# A minibinder against a bacterial Fido domain-containing protein

Target, a bacterial Fido domain-containing protein: MLISGAGHIPPPAERVLEKMEAFFRWYGAARGALHPVEFAARVHADFVNIHPFKDGNGRTARLIMNFELMRAGFPTVIVPVDARPDYYRNLDIAATQGDYLPFVMQIAELAQKSFAPYWALLGE

Starting minibinder: ALEDLARVMASGLGSEETMFRTFLMFFKIALEDDAKRAGLKGTGLSPAEVERRARETFDQLMAADPD

Structure prediction before any mutation:
């Protein structure tokens, strides 16, 4: 049984490269086919699950996710401290069950909250 | 992108440089995809200019998420 979260043991380097190869093929095919928020969230979830580096995987995944959000015209998303338990749980669900929906919905909600200042400016 | 990732994984770079080199791979893919969707044969940018733009974007994103 894999231990989820920051302390799990990453797969051997050869397997990591194979998983990253498959990930990049998916990434190239899925860009433009999925809703941008869903795409960005799945990029994050799959990257962190493959865990290619000893450290910084979560931060790298958030960086890439926010890059894809920004390119699609969405605000960047910050996961606040009080949302961290759900964030970790939702990533674990994606990794162990293949169910991305809880994580996608969380990122969508956080992105929607980031639009709030703009809507207030426009009278929303 | 695969050969670049293997180099980054083998390199022993510090955490932030590892993050940048990883980000640069995605940045290049996005730029090539943008050029393709615009009907262009390539980005028209030198490797140095691509890296400079990637660094600017990376620094902006890192500052927004300091954790």
């Amino acid at each position: 049984m894999l231990i989820s979260g920051a302390g799990h043991i990453p797969p051997p380097a050869e397997r990591v490269l194979e998983k990253m190869e498959a990930f990049f093929r998916w990434y190239g095919a899925a860009r433009g086919a999925l809703h941008p928020v869903e795409f960005a969230a799945r990029v994050h979830a799959d990257f962190v699950n493959i865990h290619p580096f000893k450290d910084g995987n979560g931060r790298t995944a958030r960086l890439i996710m926010n890059f894809e959000l920004m390119r699609a015209g969405f605000p960047t998303v910050i996961v606040p401290v009080d949302a961290r338990p759900d964030y970790y749980r939702n990533l674990d669900i994606a990794a162990t069950q293949g169910d991305y929906l809880p994580f996608v919905m969380q990122i969508a909600e956080l992105a929607q909250k980031s639009f709030a200042p703009y809507w207030a400016l426009l009278g929303e | 992108a695969l050969e670049d990732l293997a180099r980054v994984m083998a390199s022993g770079l510090g955490s932030e440089e590892t993050m940048f080199r990883t980000f640069l791979m995605f940045f290049k893919i996005a730029l090539e995809d943008d050029a393709k969707r615009a009907g262009l044969k390539g980005t028209g940018l030198s490797p140095a200019e691509v890296e400079r733009r990637a660094r600017e974007t990376f620094d902006q994103l890192m500052a927004a998420d300091p954790d």

All structures and effects on binding below are a prediction model's estimates, presumably reasonable but not measured.

## Asp67→Glu

Relative to the starting design, the first parent, the Asp67→Glu mutant was predicted to bind about the same. The binder's last residue gave up a salt bridge with target Arg84, and its backbone hydrogen-bonded to target Arg62 instead. The longer acid apparently offered no advantage among these arginines, and it was not kept.

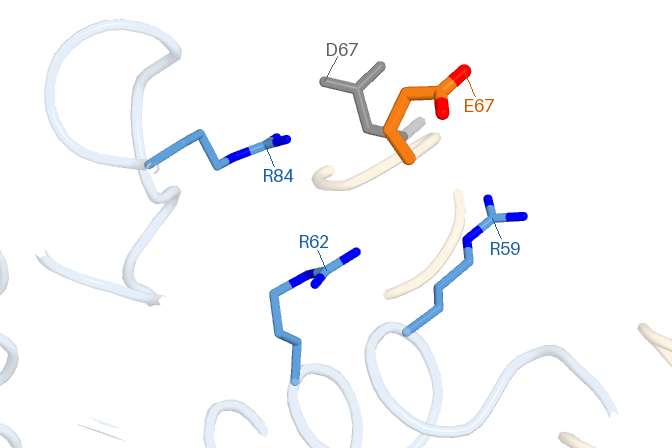
Asp67→Glu, with the old side chain in gray, the new one in orange, and target Arg59, Arg62 and Arg84 in blue. In every panel, a dashed line is a polar contact in that particular model; the text follows the consensus of the predictions, so the two can differ.

## Ile29→Arg/Met62→Ala

Computed binding strength for Ile29→Arg/Met62→Ala seemed level with the parent's. In binder helix 2, arginine lay against target Phe24 and Tyr27 as isoleucine had, plausibly through its aliphatic stem. In helix 3, alanine only grazed target Leu63, whereas methionine had covered both that residue and Arg59. Neither substitution was retained.

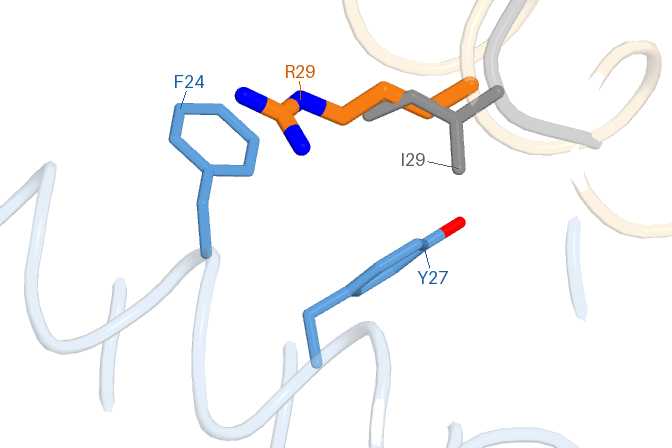
Ile29→Arg beside target Phe24 and Tyr27.

## Asp33→Leu

The Asp33→Leu mutant showed improved predicted binding. This helix 2 position exchanged a salt bridge with target Arg31 for nonpolar contact with target Tyr27. Binder Asp34 took over the pairing with Arg31, which also hydrogen-bonded to the backbone of binder Ala30. Although some packing was lost elsewhere, leucine probably helped by covering an aromatic surface while a neighbor satisfied the charge. This mutant became the parent.

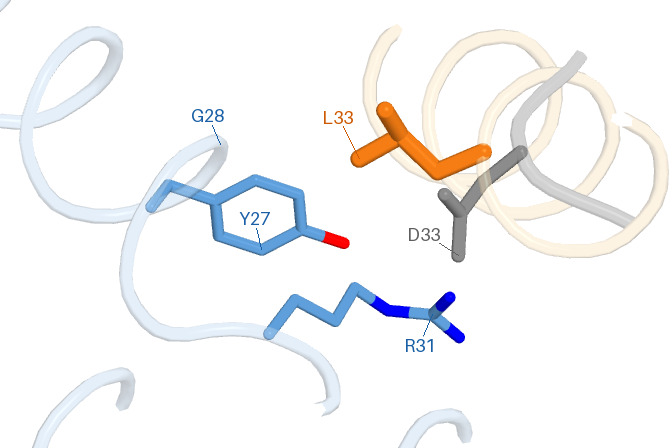
Asp33→Leu with target Tyr27, Gly28 and Arg31.

## Arg37→Ala/Met62→Ala

Once Arg37→Ala/Met62→Ala was introduced, the modelled interaction remained about as strong as in the parent. Binder position 37, in helix 2, lost its contact with target Gly32. Position 62 traded packing against target Arg59 and Leu63 for a hydrogen bond from its backbone to Arg59. Neither long side chain appeared essential, and the parent stood.

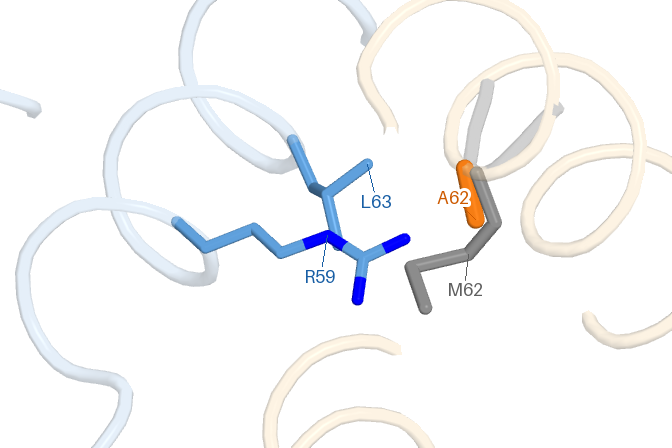
Met62→Ala near target Arg59 and Leu63.

## Leu5→Arg/Asp65→Glu

For Leu5→Arg/Asp65→Glu, the predicted verdict on binding was no real change. In binder helix 1, leucine had rested on target Leu17, Met20 and Phe53, a nonpolar patch where arginine found no lasting partner. In the binder's tail, glutamate kept the salt bridge with target Arg62, while contact with target Ile78 passed to binder Pro66. The contacts did not explain why the lost helix 1 packing cost so little. The pair was set aside.

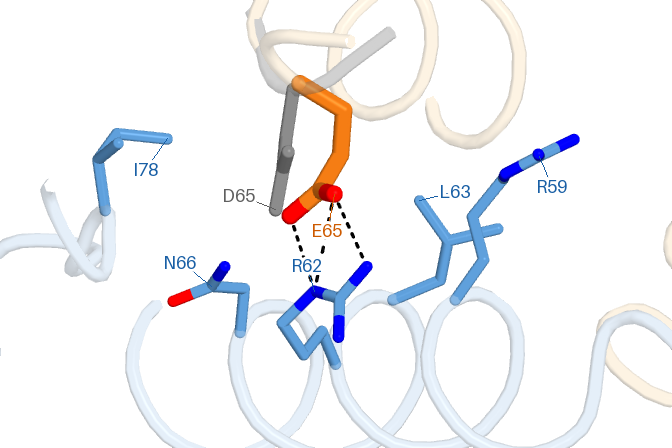
Asp65→Glu among target Arg59, Arg62, Leu63, Asn66 and Ile78.

## Met19→Phe/Asp67→Tyr

Next came Met19→Phe/Asp67→Tyr, which worsened predicted binding. Methionine in binder helix 2 had reached target Arg59 and Leu63, but phenylalanine met only Arg59. At the terminus, tyrosine replaced a backbone hydrogen bond to target Arg62 with packing against Arg62 and Arg84 and a hydrogen bond to target Tyr88. A rigid ring may have fitted position 19 poorly, or tyrosine may have suited the basic patch less well, but the two effects could not be separated. Both substitutions were dropped.

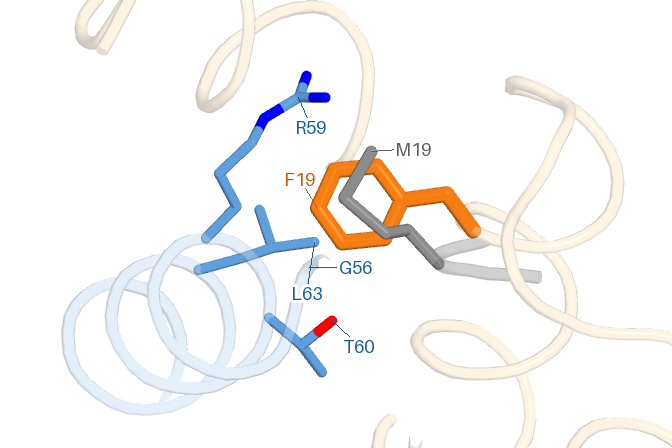
Met19→Phe with target Gly56, Arg59, Thr60 and Leu63.

## Ile29→Glu/Met62→Val

Compared with the parent, Ile29→Glu/Met62→Val was expected to bind about equally well. Glutamate stayed against target Tyr27 but left Phe24, and the shorter valine held target Leu63 but not Arg59. A new contact between binder Leu33 and target Gly28 may have offset part of the loss. The parent was unchanged.

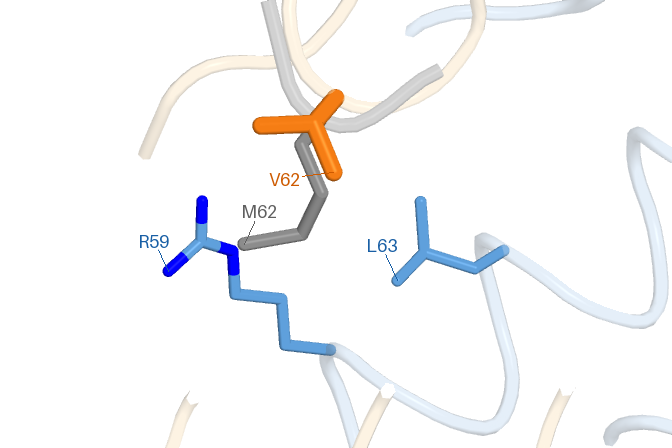
Met62→Val beside target Arg59 and Leu63.

## Ala1→Pro/Met25→Val

Modelled binding strength for Ala1→Pro/Met25→Val was higher than for the parent. At the binder's N-terminus, where alanine had made no stable contact, proline settled against target Phe24. In helix 2, methionine had leaned on that same ring, which valine only brushed, and binder Leu5 now reached it too. The smaller side chain may have made room for the N-terminal segment, though neither substitution was tested alone. Both were carried forward.

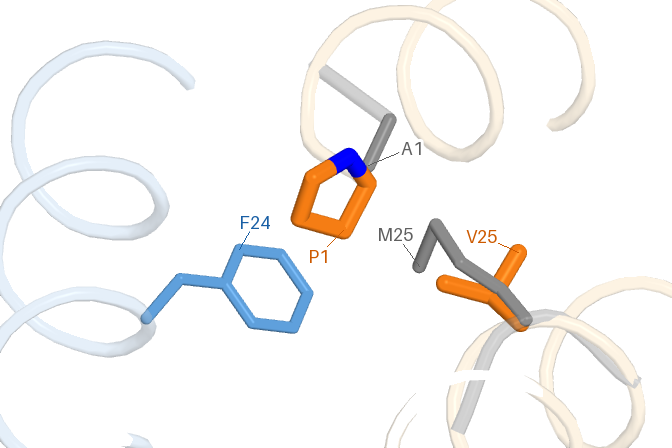
Ala1→Pro and Met25→Val around target Phe24.

## Asp67→Ser

The Asp67→Ser mutant showed essentially unchanged binding in the prediction. In this parent the terminal aspartate hydrogen-bonded through its backbone to target Arg59, whereas serine merely skimmed target Arg62 and Arg84. A charged side chain therefore seemed unnecessary at this probably mobile end. Serine was not adopted.

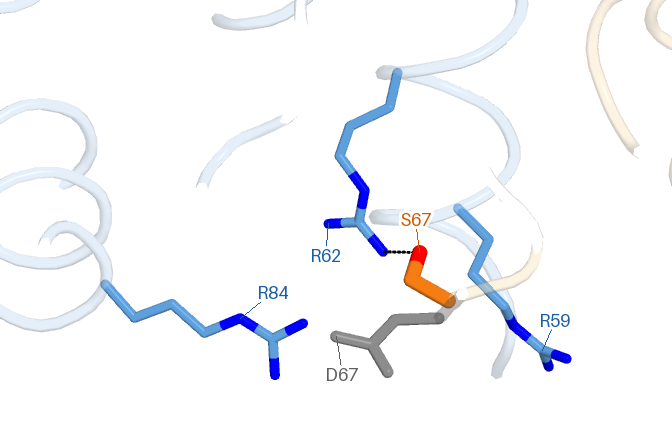
Asp67→Ser near target Arg59, Arg62 and Arg84.

## Ser15→Thr/Ile29→Phe

With Ser15→Thr/Ile29→Phe in binder helix 2, the computed interaction was strengthened. Threonine touched target Asp55, where serine had had no consistent partner. Phenylalanine kept isoleucine's partners, target Phe24 and Tyr27, but offered them a broader, aromatic face. Binder Leu2 also gained contact with target Phe24, and binder Met19 gained target Gly56 while losing Leu63. Fuller cover of the aromatic patch, the added loop contact, or both could have been responsible. The double mutant became the parent.

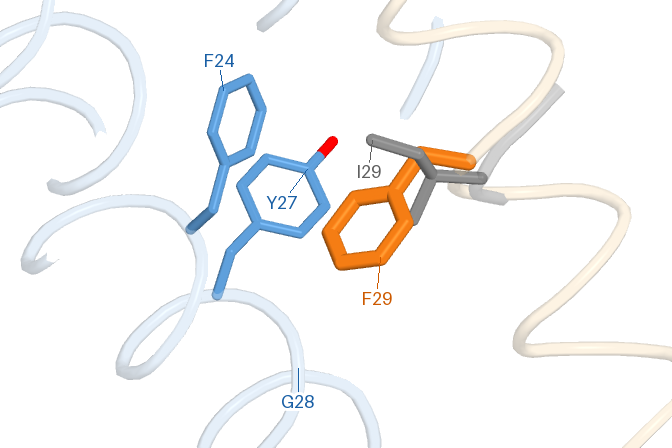
Ile29→Phe with target Phe24, Tyr27 and Gly28.

## Thr22→Val

Relative to the new parent, Thr22→Val was predicted to bind much the same. Both side chains, similar in size and branching, sat in helix 2 against target Phe47, Phe53 and Thr60. Shape thus seemed to matter more here than the hydroxyl group. Threonine stayed.

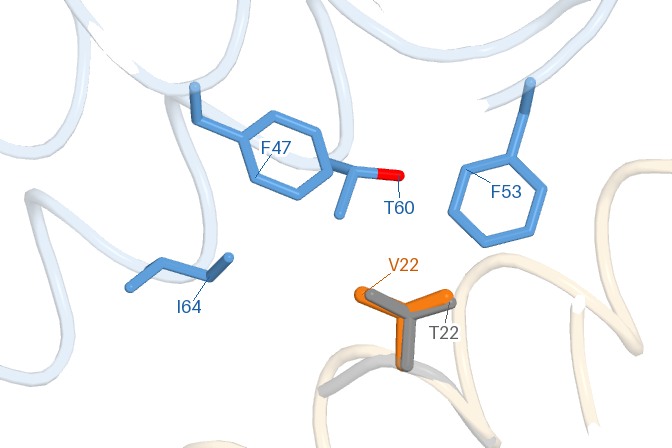
Thr22→Val among target Phe47, Phe53, Thr60 and Ile64.

## Leu5→Phe/Met62→Ala

Predicted affinity for Leu5→Phe/Met62→Ala appeared on a par with the parent's. Phenylalanine retained leucine's contacts with target Met20, Phe24 and Phe53 and added Phe47 and Pro52. Alanine lost target Leu63 and formed a backbone hydrogen bond to target Arg59. The wider reach in helix 1 brought no net benefit in this pairing, which was not kept.

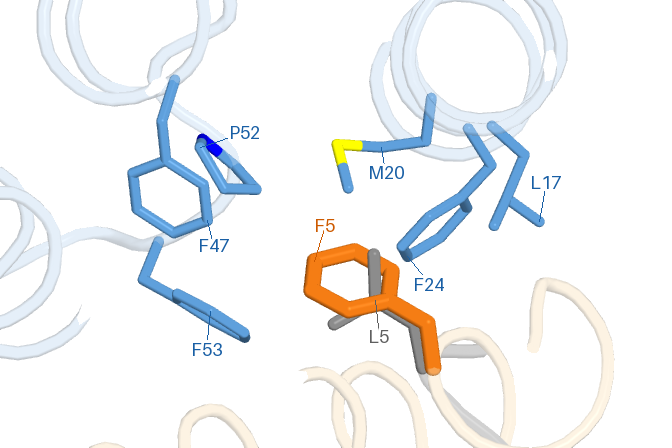
Leu5→Phe with target Leu17, Met20, Phe24, Phe47, Pro52 and Phe53.

## Phe26→Met

The Phe26→Met mutant showed about the same modelled binding as the parent. From the middle of helix 2, phenylalanine had contacted target Phe23, Phe24, Tyr27, Phe47 and Ile64, and methionine reached all but Phe47. A flexible nonpolar chain apparently filled this pocket about as well as a ring. The binder kept Phe26.

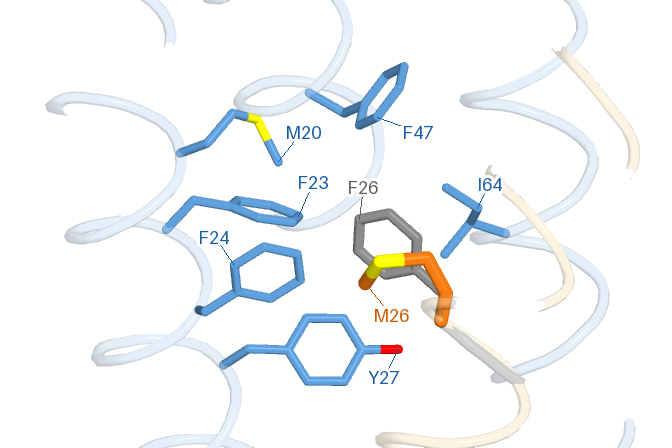
Phe26→Met among target Met20, Phe23, Phe24, Tyr27, Phe47 and Ile64.

## Leu5→Phe/Phe27→Tyr

After Leu5→Phe/Phe27→Tyr, the predicted strength of the interaction was preserved. Binder Phe5 again added target Phe47 and Pro52, while binder Leu2 lost target Leu17. In helix 2, tyrosine lay against target Phe67 just as phenylalanine had, with no evident role for its hydroxyl. Neither substitution was carried forward.

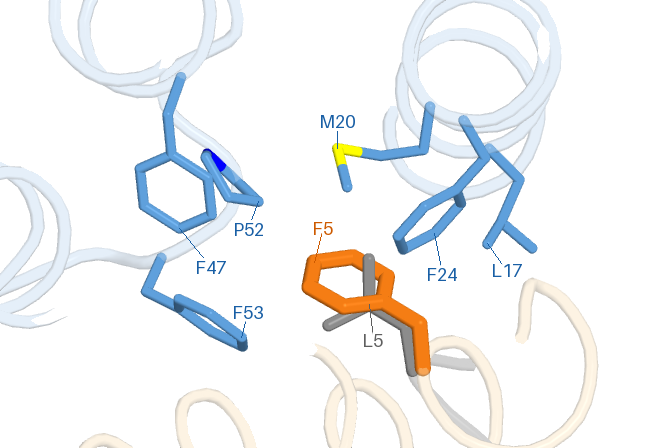
Leu5→Phe facing target Met20, Phe24, Phe47, Pro52 and Phe53.

## Met9→Arg

The computed verdict on Met9→Arg was that binding held steady. Methionine in helix 1 had touched target Val16, Leu17, Pro52 and Phe53. Arginine kept Val16 and Phe53 and hydrogen-bonded to the backbone of Pro52, perhaps repaying lost nonpolar contact with a polar one. The parent remained in place.

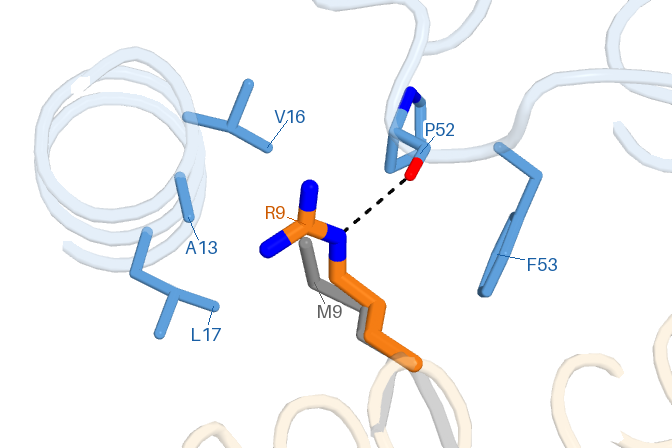
Met9→Arg near target Ala13, Val16, Leu17, Pro52 and Phe53.

## Leu5→Phe/Met9→Arg

Then came Leu5→Phe/Met9→Arg, which tended to leave predicted binding alone. Phenylalanine added target Leu17 and Pro52 to leucine's contacts, and arginine again bonded to the Pro52 backbone. Binder positions 2 and 9 both lost target Leu17, so packing seemed to be redistributed more than enlarged. The pair was not retained.

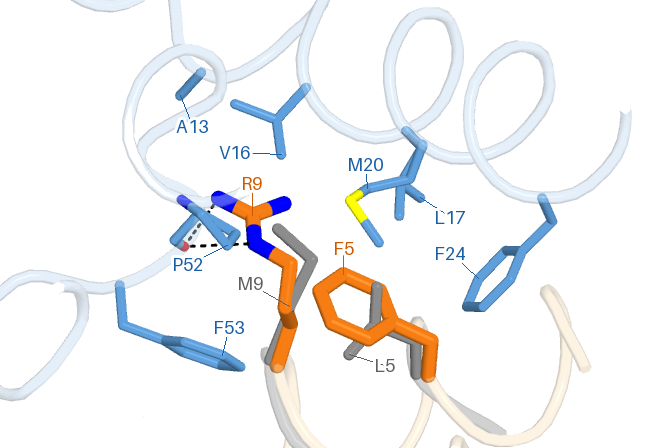
Leu5→Phe and Met9→Arg with target Val16, Leu17, Met20, Phe24, Pro52 and Phe53.

## The final design

The best design was the parent established by Ser15→Thr/Ile29→Phe. In all it carried Ala1→Pro/Ser15→Thr/Met25→Val/Ile29→Phe/Asp33→Leu, and it was predicted to bind far better than the start, with a confidently modelled interface.

Final sequence: PLEDLARVMASGLGTEETMFRTFLVFFKFALELDAKRAGLKGTGLSPAEVERRARETFDQLMAADPD

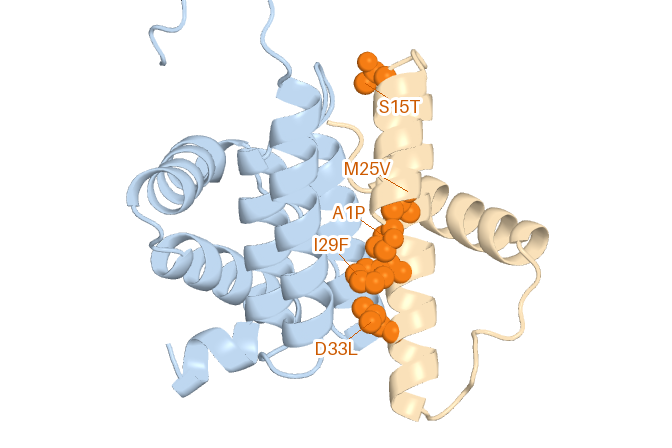
The final complex, with the target in pale blue, the binder in pale orange and the side chains that differ from the start as orange spheres.

## What the target wants from a binder

The predictions favored nonpolar cover for target Phe24 and Tyr27, since every improved mutant altered a residue touching one of them. The preferred binder had leucine at 33, proline at 1 together with valine at 25, and phenylalanine at 29 together with threonine at 15. Beside this patch, binder Asp34 supplied an acid for target Arg31 and Arg71.

Helix 2 carried the center of the modelled interface. It suited a small branched residue at binder position 22 and a large nonpolar one at 26, while binder Phe23 and Phe27 met target Phe67. On one flank, binder Leu2, Leu5 and Met9 covered the surface around target Leu17, Met20 and Phe53. On the other, binder Phe58 and Leu61 covered target Leu63, and either acid at binder position 65 paired with target Arg62.

The predictions gave no reason to enlarge binder position 5, add charge at 5, 9 or 29, shorten 37 or 62, or exchange the acids in the tail. The one combination they advised against was phenylalanine at 19 with tyrosine at 67, despite the extra contacts made by the terminal ring.